User: The target is a DUF2922 domain-containing protein from Vagococcus.

Target sequence: MYESISKKLQLIFVNGAGSSNTISPRLFREELTSPEVQSWMDRFCELGLFYSTDKQMPLYTEKKAARIVETKTTEIFNVSKDGDSPELG

Starting minibinder: SRKFYKELAEEIVEKVKKGELSPEDVFAYVIGAIAYYYYKKYYKDYPNYSLKDAIKNFGMKKQSKSYIKNDKDAIEKLIKLTEIIEELIKIN

Modelled complex:
């Protein structure tokens, strides 16, 4: 039986129209604290660098939420494997 | 690594002015470049790994219709963007 865990960081912002825009960086530290992430999101919004061309509005005006989503996969069997997986020590 | 981010920001602005990178691609380029620097620093056994690979694998896709606001502070804002992204992924 094989188990794997993956983690995804979701940084959720409000845009100039009041809708949500999410950034999900594929690389991030494992130990992020709430104050760190909040500070990061506030400074990101302060840049005001990104704009919607269609609506002429900022994309990241204020922070809304941040979360880590874990996905646990347990493989019960896989006929494509030739013999047992080595045990990781 | 602040020197690397300055050079990156200047390259991005020059490429945008020449029409070589769209403003929408810049966000993905920055995250990809930081991921490339991190990958090279810690995974030296993969000499064929390129910046294009990092952008493809770690950059944010499809921020279509996004736009870099063209103002006199653009280079400074891009440098600050790379610095704050670095804090999130801890390259140094």
């Amino acid at each position: 039986m094989y188990e794997s865990i993956s983690k995804k960081l979701q940084l959720i912002f409000v845009n100039g129209a009041g809708s949500s825009n999410t950034i999900s960086p594929r690389l991030f530290r494992e130990e992020l604290t709430s104050p760190e992430v909040q500070s990061w999101m506030d400074r990101f919004c302060e840049l005001g660098l990104f704009y919607s061309t269609d609506k002429q509005m900022p994309l990241y005006t204020e922070k809304k939420a941040a979360r880590i989503v874990e996905t646990k996969t347990t493989e019960i069997f896989n006929v494509s494997k030739d013999g047992d997986s080595p045990e990781l020590g | 690594s602040r020197k690397f981010y300055k050079e990156l920001a200047e390259e991005i602005v020059e490429k945008v002015k020449k029409g070589e990178l769209s403003p929408e691609d810049v966000f993905a380029y920055v995250i990809g470049a930081i991921a490339y620097y991190y990958y090279k620093k810690y995974y030296k056994d993969y000499p064929n790994y390129s910046l294009k690979d990092a952008i493809k694998n770690f950059g944010m896709k499809k921020q279509s219709k996004s736009y870099i606001k063209n103002d006199k502070d653009a280079i400074e804002k891009l440098i600050k963007l790379t610095e704050i992204i670095e804090e999130l992924i801890k390259i140094n």

Expert: All structures and binding changes here are predictions, not measurements.

User: Binder Phe27 rests against target Ile23 and Phe44, Lys65 forms a salt bridge with Asp54, Ile68 touches Leu49 and Phe50, and Ile89 touches Leu27 and Phe28. Is binding enhanced by the F27P/K65E/I68L/I89L mutant?

Expert: No, predicted binding is diminished, with no reliable pose, so the parent sequence stays. Proline may disrupt helix 2 and glutamate may repel target Asp54, but neither effect is isolated.

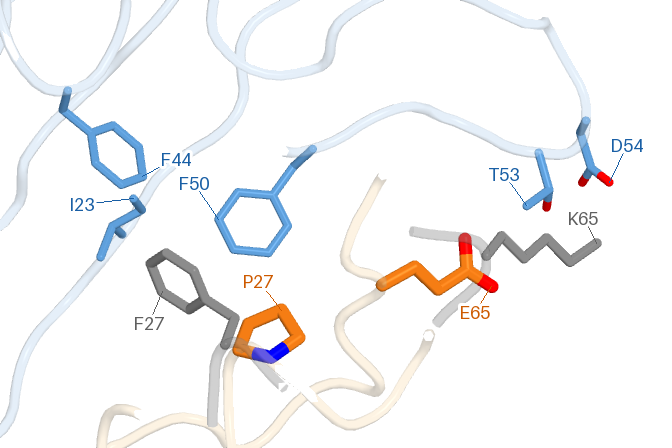
K65E and F27P overlaid on the parent pose near target Ile23, Phe44 and Asp54, with old side chains gray, new ones orange and target residues blue. These views use one predicted model apiece and draw its polar contacts as dashes; some don't hold up in repeat predictions, and the text doesn't count them.

User: Binder Tyr67 and Lys69 pair backbones with target Tyr51 and Leu49, and binder Leu78 touches Leu49. Would it bind better or worse after Y67K/K69R/L78G?

Expert: Worse, by prediction, and its placement is uncertain. One possible cause is glycine, which removes a hydrophobic side chain and tends to loosen helices.

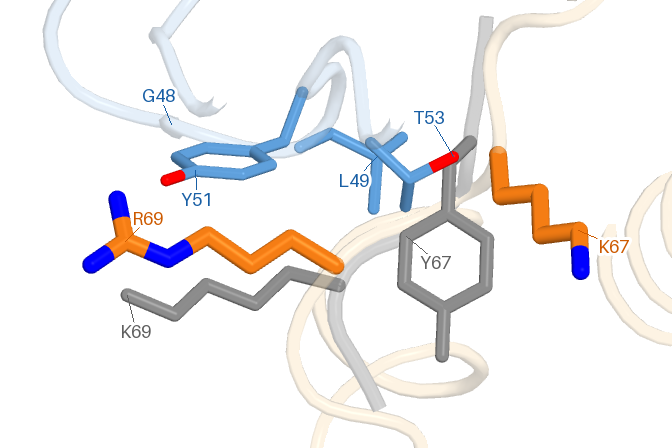
Y67K and K69R beside target Leu49, Tyr51 and Thr53.

User: Binder Phe58 touches target Arg26, Ile68 touches Leu49 and Phe50, and Lys80 touches Leu47; Met60 has no regular partner. Would you keep F58P/M60I/I68L/K80L or drop it?

Expert: Drop it; predicted binding suffers. No dependable pose emerges, perhaps because proline distorts helix 3.

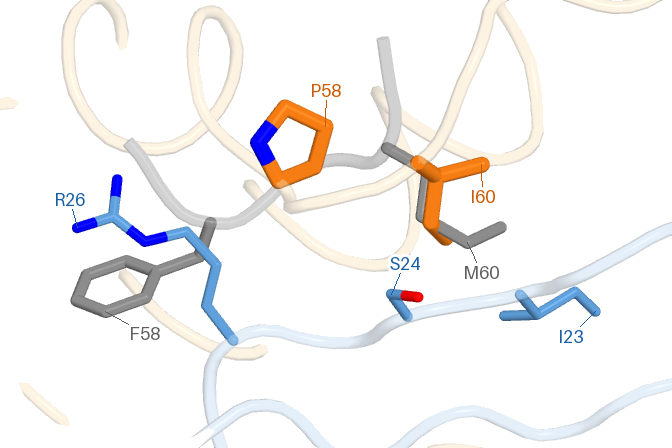
F58P and M60I near target Ile23, Ser24 and Arg26.

User: Binder Leu88 nestles among target Leu9, Pro25, Leu32 and Trp40. Phe58, Lys69 and Lys90 lean on target Arg26, Tyr51 and Arg29, respectively. Does F58V/K69H/L88V/K90E enhance binding?

Expert: No, computed binding is diminished, and the pose is unresolved. Valine may be too short for the pocket Leu88 fills, though any of the edits could contribute.

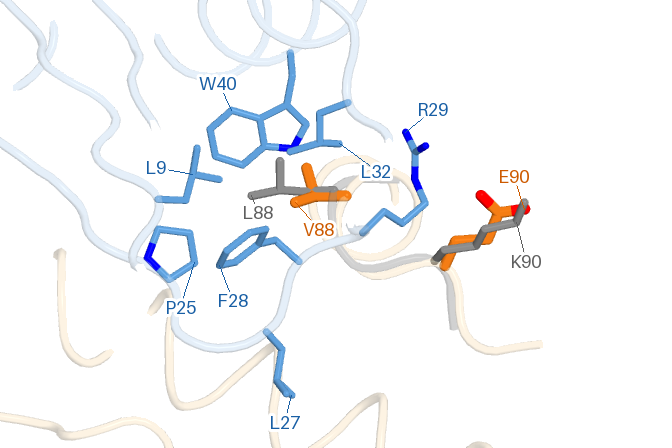
L88V and K90E with target Leu9, Pro25, Arg29, Leu32 and Trp40.

User: Binder Pro23, in helix 2, has no lasting target contact. Is binding better or worse after P23A?

Expert: Better, as modelled, and this becomes the parent sequence. Ala23 only grazes target Phe50, which explains little; alanine may simply suit the helix better.

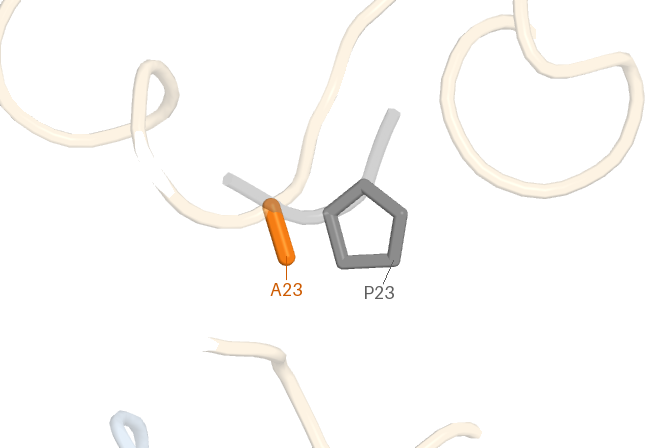
P23A on the binder, with no target residue close enough to draw.

User: Binder Ile84, in helix 4, lies against target Trp40, Arg43 and Phe44. Would you keep I84V?

Expert: Drop it; expected binding suffers, and the binder has no clear placement. Valine probably covers less of this patch while offering nothing in return.

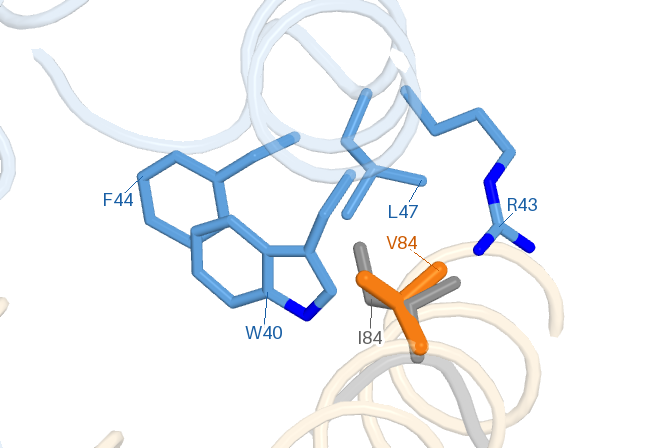
I84V facing target Trp40, Arg43, Phe44 and Leu47.

User: Is binding enhanced by I84D, at that same patch?

Expert: No, it is predicted to be essentially unaltered, so Ile84 stays. Asp84 keeps target Trp40, loses Phe44 and forms a salt bridge with Arg43. That charge pair may repay the lost hydrophobic contact, as valine cannot.

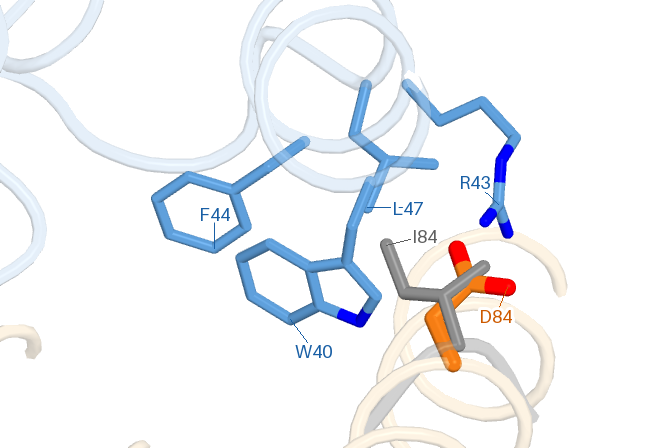
I84D facing target Trp40, Arg43, Phe44 and Leu47.

User: Binder Ala23 and Ile85 graze target Phe50 and Trp40, Glu87 pairs with target Arg43, and Leu88 fills its pocket. Better or worse after A23F/I85M/E87A/L88R?

Expert: Far worse in the prediction, without a trustworthy pose. Likely problems are removing a salt bridge and putting charged arginine into a hydrophobic pocket.

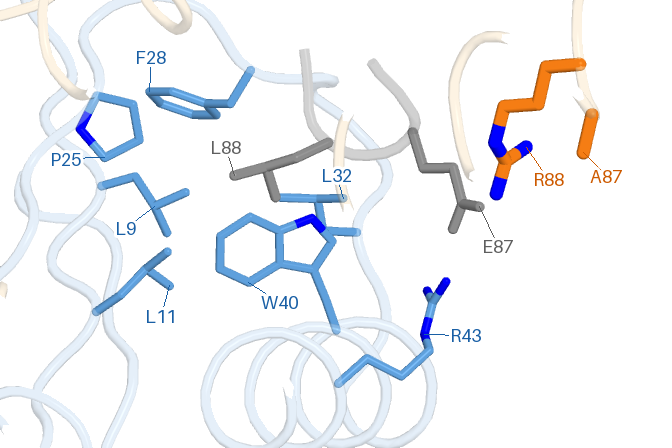
L88R and E87A overlaid on the parent pose near target Leu9, Leu32, Trp40 and Arg43.

User: Binder Asn57 hydrogen-bonds through its backbone to target Arg26, Tyr67 lies along target Tyr51 to Thr53, and Leu81 touches target Phe44, Leu47, Leu49 and Phe50. Keep or drop N57A/Y67R/L81I?

Expert: Drop it; modelled binding suffers. The new contacts are uncertain, but losing the aromatic ring or changing the branching at position 81 could disturb packing.

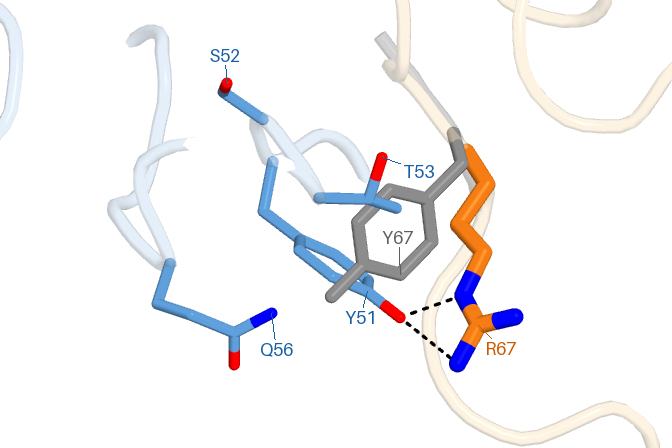
Y67R beside target Tyr51, Ser52, Thr53 and Gln56.

User: Binder Ala28, in helix 2, makes no consistent target contact. Does A28N enhance binding?

Expert: Yes, predicted binding is enhanced, and the edit joins the parent sequence. Asn28 hydrogen-bonds to the backbone of target Ser24 and Arg26 and rests against Pro25 and Arg26. Its amide probably suits this loop's available backbone groups.

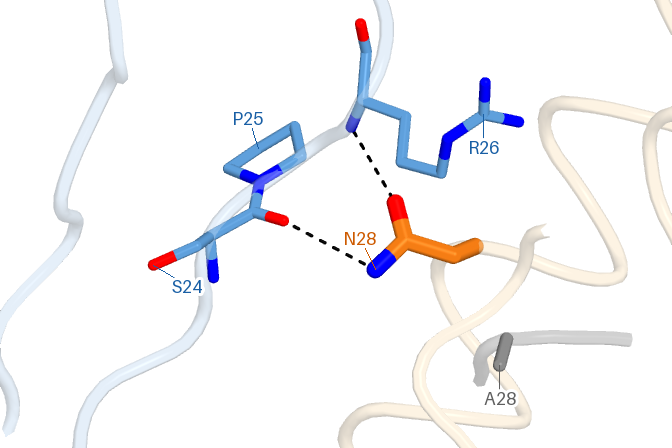
A28N beside target Ser24, Pro25 and Arg26.

User: Binder Ile68 touches target Leu49 and Phe50, Ile84 touches Trp40 and Arg43, and Lys90 touches Arg29. Would it bind better or worse after I68D/I84L/K90L?

Expert: Worse, the prediction suggests, and the pose shifts. Leu84 adds target Phe44 and Leu47, and the Leu90 backbone bonds to Arg29, but Asp68 only brushes Leu49 and Tyr51. Losing hydrophobic packing at position 68 may outweigh the gains.

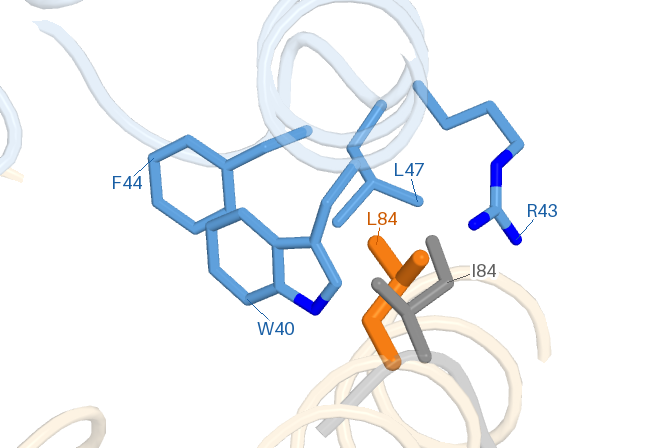
I84L with target Trp40, Arg43, Phe44 and Leu47.

User: Binder Glu24 bonds to the backbone of target Ser24, Phe27 touches target Ile23, Pro25, Trp40 and Phe44, and Ile84 sits as before. Would you keep E24D/F27I/I84L?

Expert: Keep it as the parent sequence; predicted binding improves greatly. Ile27 meets target Phe44 and Phe50, while Leu84 spans Trp40, Arg43, Phe44 and Leu47. Binder Asp24 disengages and Asn28 loses its loop hydrogen bonds, but the backbones of Lys56 and Gly59 reach target Arg26. A better hydrophobic fit is plausible, though no single edit can take credit.

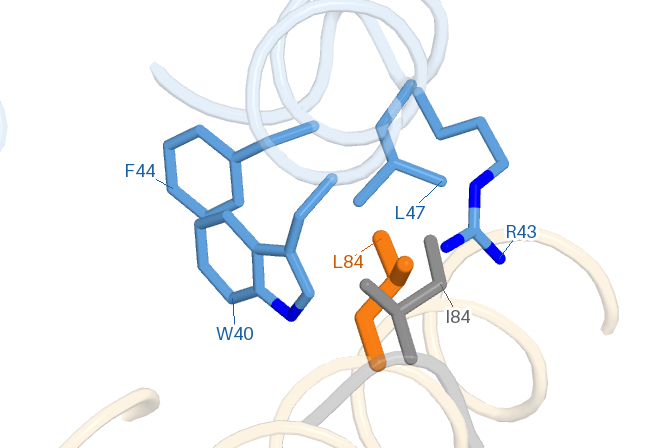
I84L amid target Trp40, Arg43, Phe44 and Leu47.

User: Binder Lys65 pairs backbones with target Thr53, Tyr67 touches target Tyr51 to Thr53 and Gln56, Leu88 fills its pocket, and Ile91 grazes target Leu27. Is binding enhanced by K65R/Y67M/L88F/I91V?

Expert: No, computed binding is greatly diminished. Arg65 trades the backbone bond for contact with target Asp54, Met67 loses target Ser52 and Gln56, and Val91 disengages. Phe88 still occupies the pocket and adds target Phe28, so crowding there or the losses along the strand could be responsible.

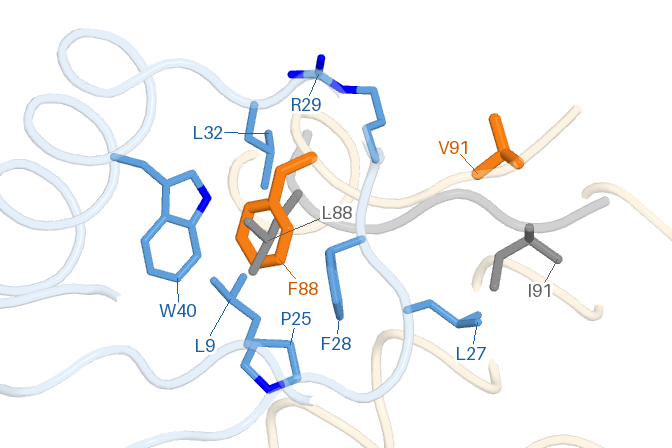
L88F and I91V near target Leu9, Leu27, Phe28, Leu32 and Trp40.

User: Binder Ile68 covers target Leu49 and Phe50, while Lys41 and Asp71 lack stable target contacts. Better or worse after K41Y/I68D/D71L?

Expert: Much worse, as predicted. Asp68 merely skims target Leu49, Tyr41 and Leu71 find no partner, and hydrogen bonds to target Arg26 and Thr53 disappear. Aspartate again seems ill suited to that hydrophobic patch, though the other edits may matter too.

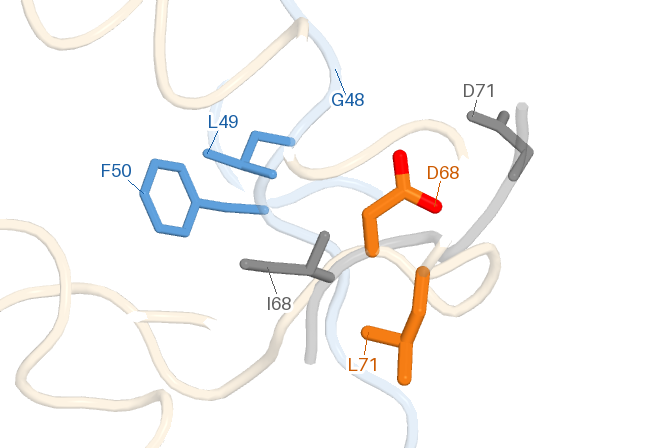
I68D and D71L with target Gly48, Leu49 and Phe50.

User: Would you keep D71L alone, at that noncontacting loop position?

Expert: Drop it; predicted binding suffers badly, so I68D need not explain the previous result. Leu71 remains off the target, while contacts elsewhere rearrange and hydrogen bonds to target Arg26 are lost. Direct contacts give no explanation; the loop's shape might change.

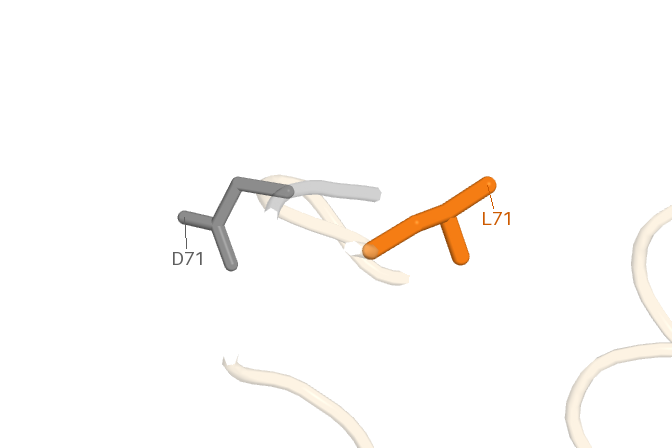
D71L with the old binder overlaid on the new pose and no target residue close enough to draw.

User: Binder Ile27 and Leu81 both touch target Phe44 and Phe50, Tyr67 pairs with target Tyr51, and Leu88 fills its pocket. Does I27Y/Y67Q/L81V/L88R enhance binding?

Expert: No, modelled binding is sharply diminished, with no convincing pose. Arginine in the pocket is again a suspect, alongside the altered packing around target Phe44.

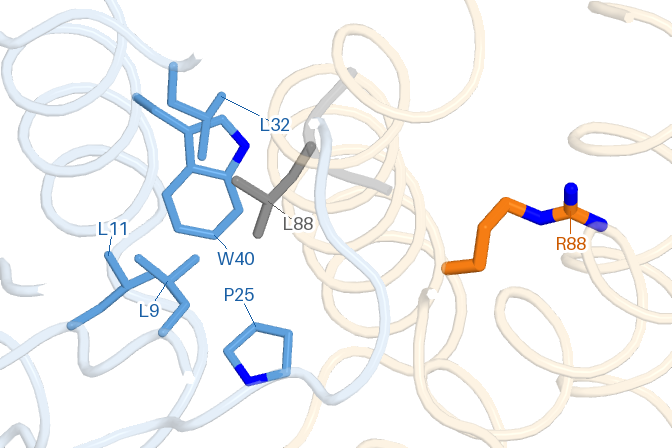
L88R overlaid on the parent pose among target Leu9, Leu11, Pro25, Leu32 and Trp40.

User: The backbone of binder Asn57 bonds to target Arg26, Tyr67 touches target Tyr51 to Thr53 and Gln56, Asp71 has no partner, and Ile85 touches target Trp40. Better or worse after N57E/Y67K/D71L/I85F?

Expert: Better, by prediction, so all these edits enter the parent sequence. Phe85 reaches target Pro25, Trp40 and Phe44, Glu57 and Lys67 preserve their backbone bonds, and Leu71 stays off the target. The larger ring may fill the hydrophobic surface, and glutamate may complement target Arg26, but neither is isolated. D71L is unfavorable alone, so its companions apparently offset or change its effect.

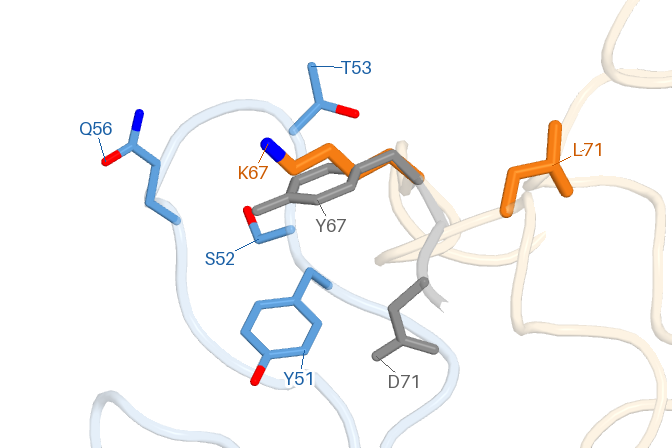
Y67K and D71L with target Tyr51, Ser52, Thr53 and Gln56.

User: Which design is best overall?

Expert: That last mutant, carrying P23A, E24D, F27I, A28N, N57E, Y67K, D71L, I84L and I85F. It is predicted to bind far better than the start, with a confidently modelled interface.

Final sequence: SRKFYKELAEEIVEKVKKGELSADDVINYVIGAIAYYYYKKYYKDYPNYSLKDAIKEFGMKKQSKSKIKNLKDAIEKLIKLTELFEELIKIN

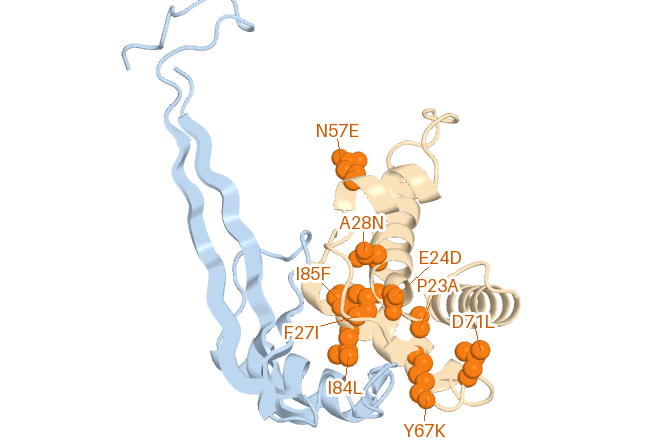
The final complex, with the target pale blue, the binder pale orange and side chains that differ from the start as orange spheres.

User: What does this target want from a binder?

Expert: The predictions favor hydrophobic coverage of target Trp40, Phe44, Leu47, Leu49 and Phe50. The binder supplies this through aliphatic Ile27, Ile68, Leu78, Leu81 and Leu84 and aromatic Phe85, while Leu88 fills the pocket of target Leu9, Pro25, Leu32 and Trp40.

Polar contacts frame that core. Binder positions 67 and 69 pair backbones with target Tyr51 and Leu49, position 57 bonds to target Arg26, and Glu87 forms a salt bridge with target Arg43. In binder helix 2, alanine at 23 and asparagine at 28 each improve predicted binding alone, although the asparagine's hydrogen bonds do not persist.

The predictions disfavor valine at binder position 84 and D71L by itself. Less certainly, because these edits come in groups, they argue against charge at 68 or 88, resizing Leu88, and introducing proline or glycine into the interface helices.